# Substitutions in a minibinder against CcmA

The target is the cell shape determination protein CcmA from the Patescibacteria group.

Target sequence: MFKKDGKFENFNEAETIIGESVLVKGNFESNGNIIINGSLEGEIKTKGSVLVGEKSKINANISAEEMMVKGQINGNLLILGYLAIGETAKILGDIECSQISIEKGAEINGKVFISGLKNKGEKSIEKKQKEEINNFENPII

Starting binder: GTYIYVVAKNKKGEILAEKSYFSKKILTKDKNNDVLIRLLKKVRKEADKADEPYTIFVEVEVFDLN

Predicted starting complex, target first:
Amino acid sequence: MFKKDGKFENFNEAETIIGESVLVKGNFESNGNIIINGSLEGEIKTKGSVLVGEKSKINANISAEEMMVKGQINGNLLILGYLAIGETAKILGDIECSQISIEKGAEINGKVFISGLKNKGEKSIEKKQKEEINNFENPII
Amino acid sequence: GTYIYVVAKNKKGEILAEKSYFSKKILTKDKNNDVLIRLLKKVRKEADKADEPYTIFVEVEVFDLN
């Protein structure tokens, strides 16, 4: 289920909040959730989640567990898990993540690599065989 | 192997467009990106015909056939 509402609605639980009128330069490391509504230049590394608000302008490489983007990012994103790209997002740079969702209107300029969820084999094979039957003439094969 | 599935769903959860790709090989990063971009373009083109909001979901599965 790719409902994003519950995971990215907890502004009150963020360890770091950068407000709309704030410009920050530096390298940030955290274990907690980070909310960015202003401007940031440098690097962000957290084991938690990053939420980039609609008015944000970020020139940074970002490494996080999960991320939701509604603003502008110029830099590379390395997200270990789920990346949600909102309608207003504009991303210039390369993206690597495990899962992605992209709302209508989002702009992404750069390479996108989705590593995917590794499966133990048997369940994935069964699912794929069903897909091949239903979509036999759809893919490149 | 590699399985890539791209689907556009409206707010009611109805599928507006979908495409998949299957390979017995585990794709390199560059090939993975090429395939994904092609599927995204096709899904966006078709989903835009509905003239309504949607979200695109991507599923990638990497697995051994042996």

All structures and outcomes here are computed predictions, with no experimental confirmation.

## Y21Q/E52D

What does Y21Q/E52D do, when binder Y21 has no steady contact and E52 hydrogen-bonds through its backbone to target K104?

The candidate is predicted to bind worse, so the starting binder remains the parent, the best design so far. Q21 finds no partner and D52 only grazes K104. The lost bond may contribute, but neither substitution is tested alone.

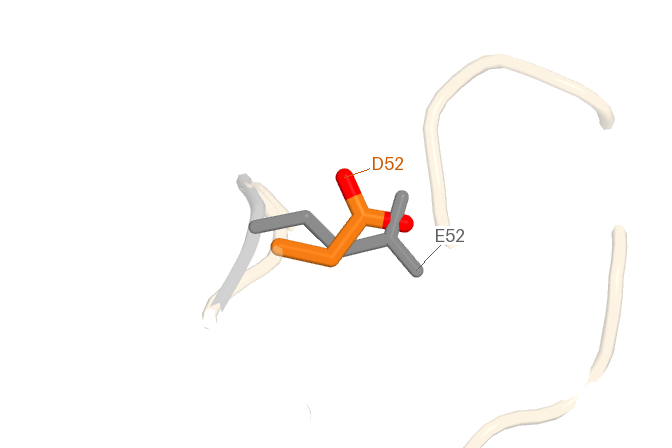
E52D with the old binder overlaid on the new pose, old side chain gray and new orange; target residues, blue in close-ups, are too distant to appear. Throughout, dashed lines are the polar contacts of just the one model drawn; some don't hold up in repeat predictions, and the text doesn't count them.

## L40I/K42E/V60A

Binder L40 rests on target I102, K42 has no steady contact, and V60 lies against target I114 and G116 while pairing backbones with L117. How does L40I/K42E/V60A fare?

It is predicted to bind better and becomes the parent. I40 and A60 only brush the old partners, and binder N33 replaces N32 against target F113. Less bulk at 60 may let the binder settle differently, though the credit cannot be divided.

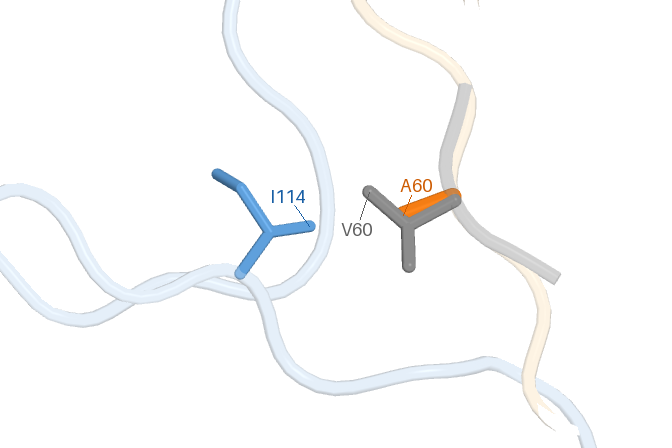
V60A beside target I114, with the old binder overlaid.

## F22N/D64Q

Does F22N/D64Q matter, given that binder F22 has no steady partner and D64 only skims target K120 and S124?

Predicted binding is worse, and the parent stays. The pose shifts and neither new residue holds a contact, which leaves the decline unexplained.

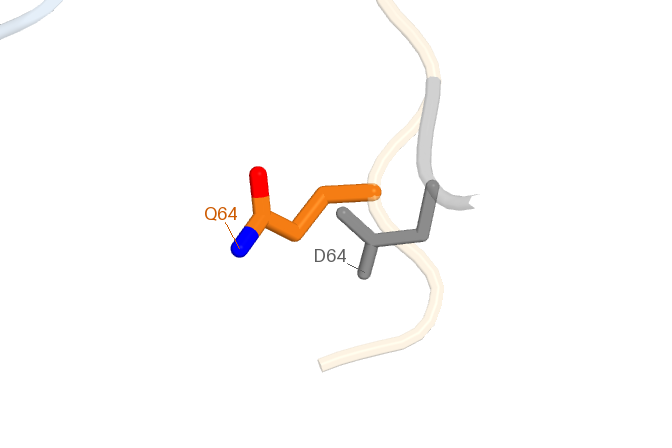
D64Q, with the old binder overlaid on the new pose.

## L36V

Binder L36 reaches from the helix to target V112 and I114. What comes of shortening it with L36V?

This candidate is predicted to bind better and is carried forward. V36 keeps both partners, binder N32 now meets target F113 and hydrogen-bonds to the I114 backbone, and binder N33 trades target F113 for V112. The smaller hydrophobic side chain probably lets the helix sit more snugly against this strand.

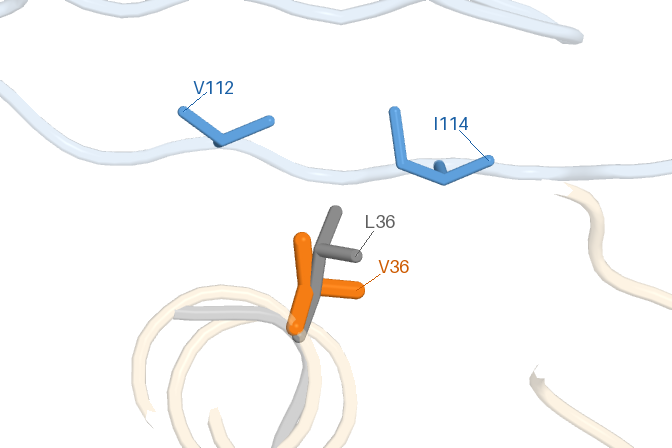
L36V beside target V112 and I114, with the old binder overlaid.

## E52K

What if E52K reverses the charge of the binder loop residue whose backbone bonds to target K104?

Predicted binding is about the same, so the parent is kept. K52 only grazes K104, while binder A60 exchanges its backbone bond to target L117 for contact with I114. A negative charge at 52 appears dispensable.

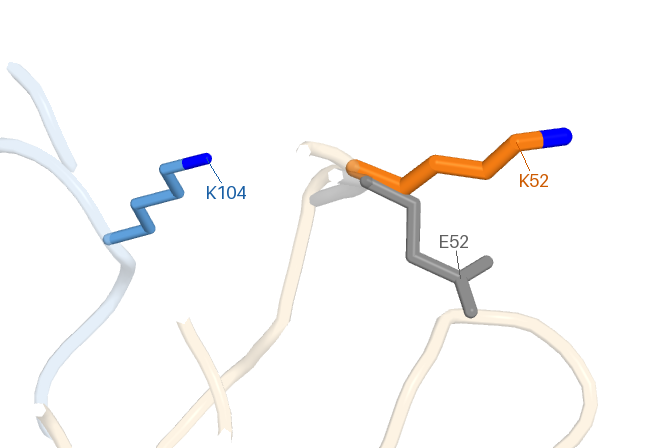
E52K near target K104, with the old binder overlaid.

## V36R

Binder V36 nestles against target V112 and I114. How does V36R compare?

It is predicted to bind far worse and is dropped. No reliable pose emerges. A long, charged arginine likely suits neither the space nor the hydrophobic surface that accepts leucine and valine.

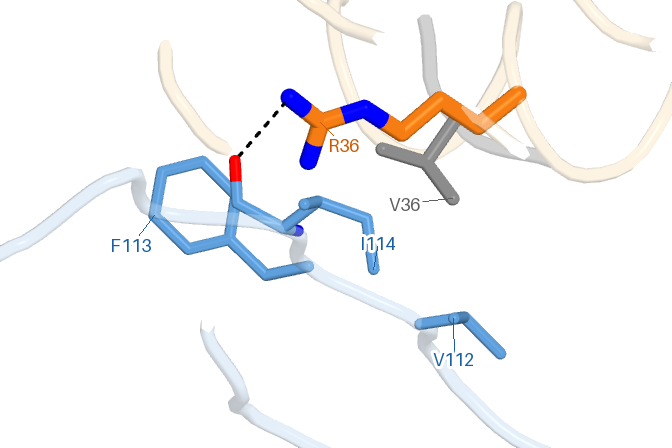
V36R with target V112, F113 and I114.

## K9M/K29S/A60I

Binder K9 brushes target M1, K29 forms a salt bridge with target E96 and leans on F113, and A60 pairs backbones with target L117. What follows from K9M/K29S/A60I?

Far worse binding is predicted, and the parent stands. M9 has no steady contact, S29 keeps only F113, and I60 meets target I114 while binder V36 loses it. The missing salt bridge and crowding at 60 are both plausible causes.

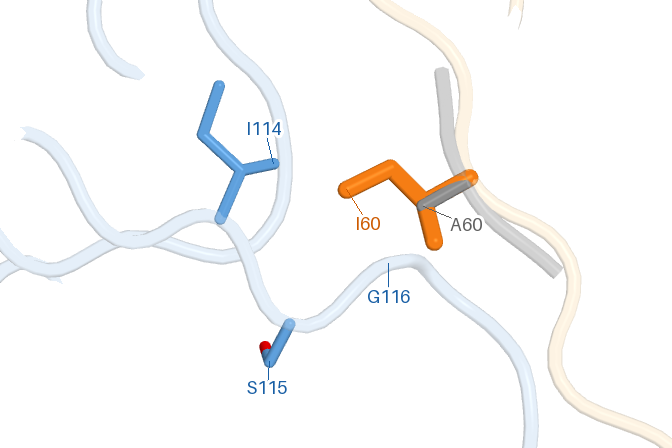
A60I near target I114, S115 and G116, with the old binder overlaid.

## N33M/R44W

Binder N33 touches target K111 and V112 and hydrogen-bonds to the V112 backbone, as binder R44 does to the backbone of target A106. What is the effect of N33M/R44W?

The pair is predicted to bind far worse and is set aside. M33 spreads over target K111, V112 and F113, and W44 has no steady partner. Losing the bonds to the target backbone probably costs more than the added packing returns, though each substitution's share is unknown.

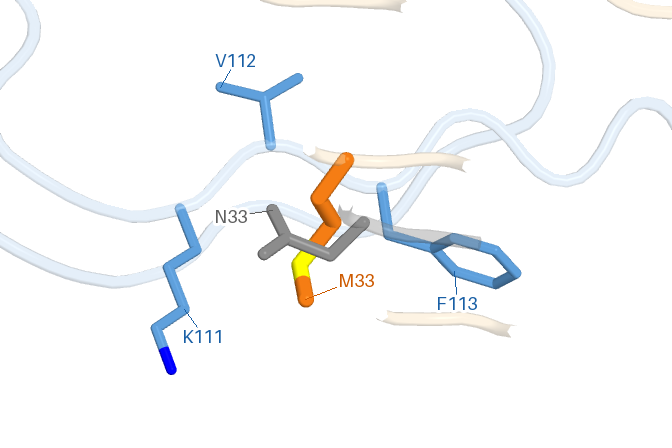
N33M beside target K111, V112 and F113.

## T55Y

On the binder's third strand, T55 lies against target S101 and E103. What happens with T55Y?

The candidate is predicted to bind far worse, so threonine stays. The binder cannot be placed with confidence. The large ring may obstruct the close approach that neighboring backbones need for pairing.

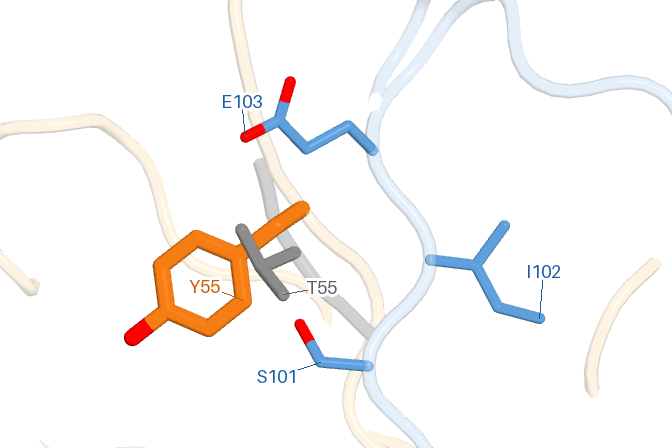
T55Y with target S101, I102 and E103.

## R38M

Does R38M change anything, when binder R38 has no lasting contact with the target?

It is predicted to bind about as well as the parent and is not adopted. M38 reaches target I140, and binder A60 again swaps target L117 for I114. Touching this loop near the target's end seems to add little.

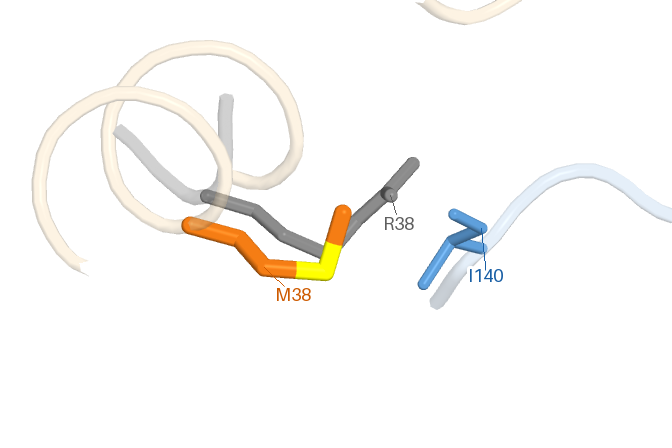
R38M beside target I140.

## F22N/E61W

Binder F22 has no steady partner, whereas E61 hydrogen-bonds to target N119 and lies against K127 in a salt bridge. Where does F22N/E61W land?

Predicted binding hardly moves, and the parent remains. N22 skims target Q129, W61 skims L117, and binder E59 leaves target F2. The polar contacts of E61 therefore look optional.

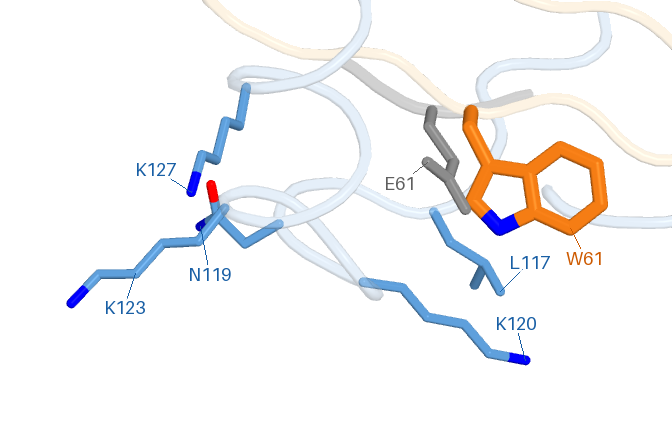
E61W among target residues including L117, N119 and K127.

## I40R/E59A/F63V

Binder I40 grazes target I102, E59 touches target F2 and forms a salt bridge with K127, and F63 grazes target N119. How does I40R/E59A/F63V do?

It is predicted to bind far worse and is discarded. R40 presses on I102, A59 meets target F2 and Q99, and V63 has no steady contact. Binder I37 loses target V112, and binder R44 loses its bond to A106. Arginine may displace the helix, but the other substitutions could also contribute.

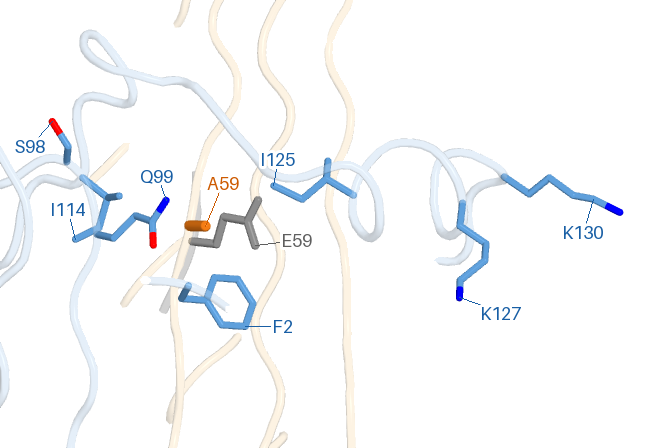
E59A among target residues including F2, Q99 and K127.

## Y3W/K31V/V62Q

Binder Y3 and K31 lack steady contacts, while V62 pairs backbones with target L117 and N119. What does Y3W/K31V/V62Q bring?

The candidate is predicted to bind much like the parent, which stays. W3 reaches target I133, V31 has no partner, and Q62 merely brushes target S115. Either the pairing at 62 matters little, or new contacts offset its loss.

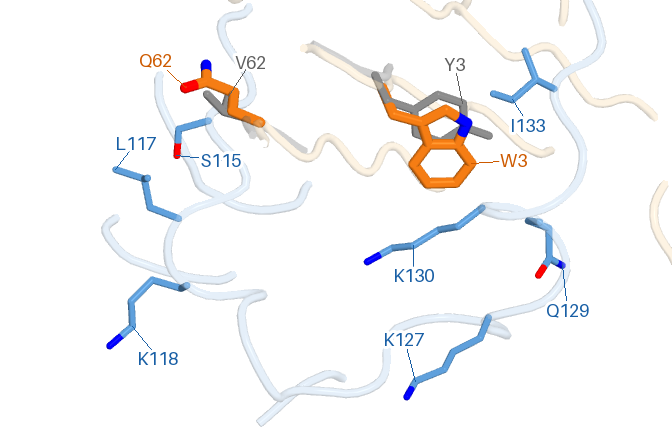
Y3W/V62Q with target residues including S115, L117 and I133.

## Y21L/S23W/R44W

In this parent, binder Y21 rests on target I140, S23 has no steady contact, and R44 bonds to the backbone of target A106. What about Y21L/S23W/R44W?

Predicted binding is far worse, and none of these is kept. L21 skims target I133 and W23 meets F136, but W44 holds nothing. New hydrogen bonds from binder E59 and A60 do not compensate. R44W recurs in a poor result, which casts suspicion on it without isolating it.

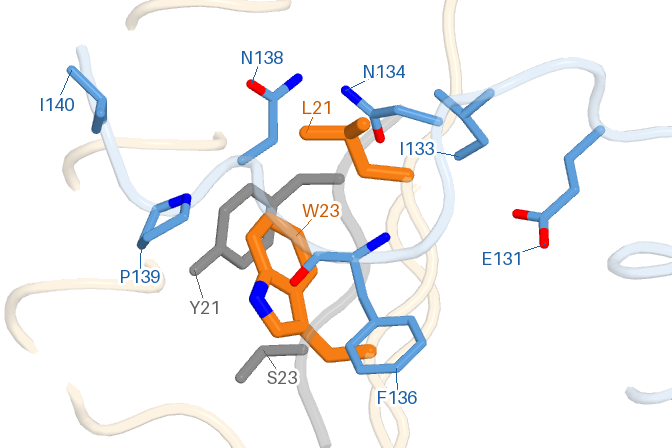
Y21L/S23W with target residues including I133, F136 and I140.

## Y3W/Y54T

Binder Y3 has no steady partner, and Y54 both lies along target K104 and pairs with its backbone. How does Y3W/Y54T turn out?

It is predicted to bind far worse, leaving the parent in place. W3 makes no steady contact, and T54 keeps only the backbone bond. Binder D48 gains a salt bridge to K104, but binder R44 and A60 lose their hydrogen bonds. Since Y3W is tolerated in another combination, losing the ring at 54 is the likelier cause.

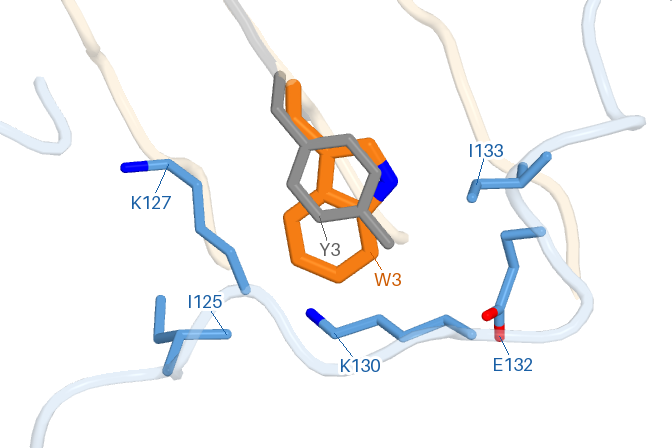
Y3W with target residues including K130, E132 and I133.

## K31R/F57M/E59V

Binder K31 has no steady contact, F57 touches target M1, F2 and S101, and E59 engages target F2 and K127. What results from K31R/F57M/E59V?

About equal binding is predicted, so the parent continues. R31 has no partner, M57 meets target Y82, Q99 and S101, and V59 meets Q99. This face of the strand seems able to trade partners.

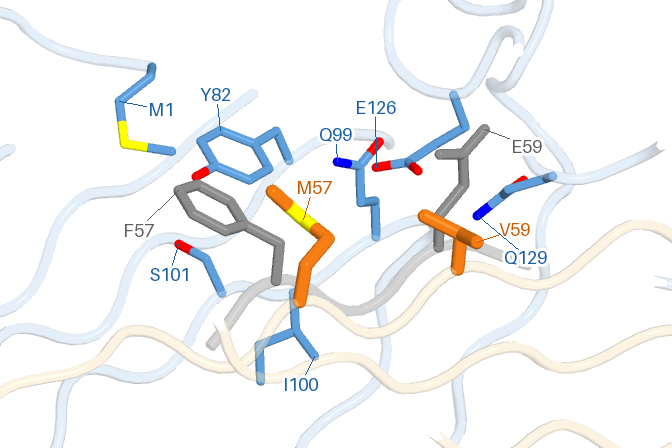
F57M/E59V with target residues including Y82, Q99 and S101.

## K31E/N33S

Binder K31 lacks a steady partner, while N33 sits against target K111 and V112 and bonds to the V112 backbone. What does K31E/N33S do?

The candidate is predicted to bind better and is kept. S33 preserves those contacts, E31 has no steady contact, and binder A60 moves onto target I114. Serine may supply the hydrogen bond with less bulk, though the charge reversal at 31 could also help.

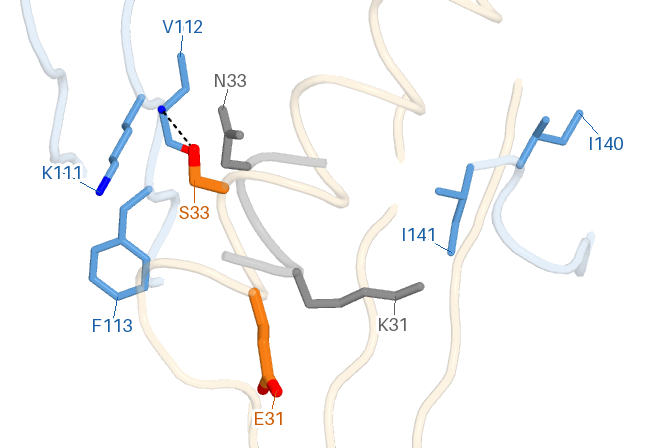
K31E/N33S with target residues including K111, V112 and F113.

## What the predictions favor

The best design carries K31E/N33S/L36V/L40I/K42E/V60A. It is predicted to bind far better than the start, with a confidently modelled interface.

Final binder: GTYIYVVAKNKKGEILAEKSYFSKKILTKDENSDVVIRLIKEVRKEADKADEPYTIFVEAEVFDLN

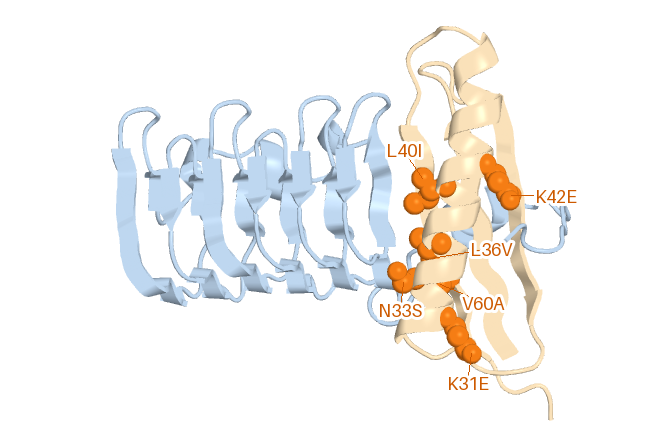
The final complex, target pale blue and binder pale orange, with side chains that differ from the start as orange spheres.

The predictions favor a binder helix fitted against target K111 to I114, with a small hydrogen-bonding side chain at 33 and a compact hydrophobic one at 36. Around these, binder K29 and D30 form salt bridges with target E96 and K111, while binder N32 and R44 bond to the target backbone at I114 and A106. Every candidate seen to lose the R44 bond is predicted to bind far worse, although each carries several substitutions.

Alongside the helix, binder Y54, I56 and V58 pair backbones with target K104, I102 and I100. The favored side chains here are tyrosine at 54, threonine at 55 and alanine at 60, with only 55 tested alone. Binder positions 38, 52, 57 and 61 appear more forgiving.

The predictions argue most directly against arginine at 36 and tyrosine at 55. Combined substitutions also suggest avoiding methionine at 33, arginine at 40, added bulk at 60, and the removal of K29 or R44.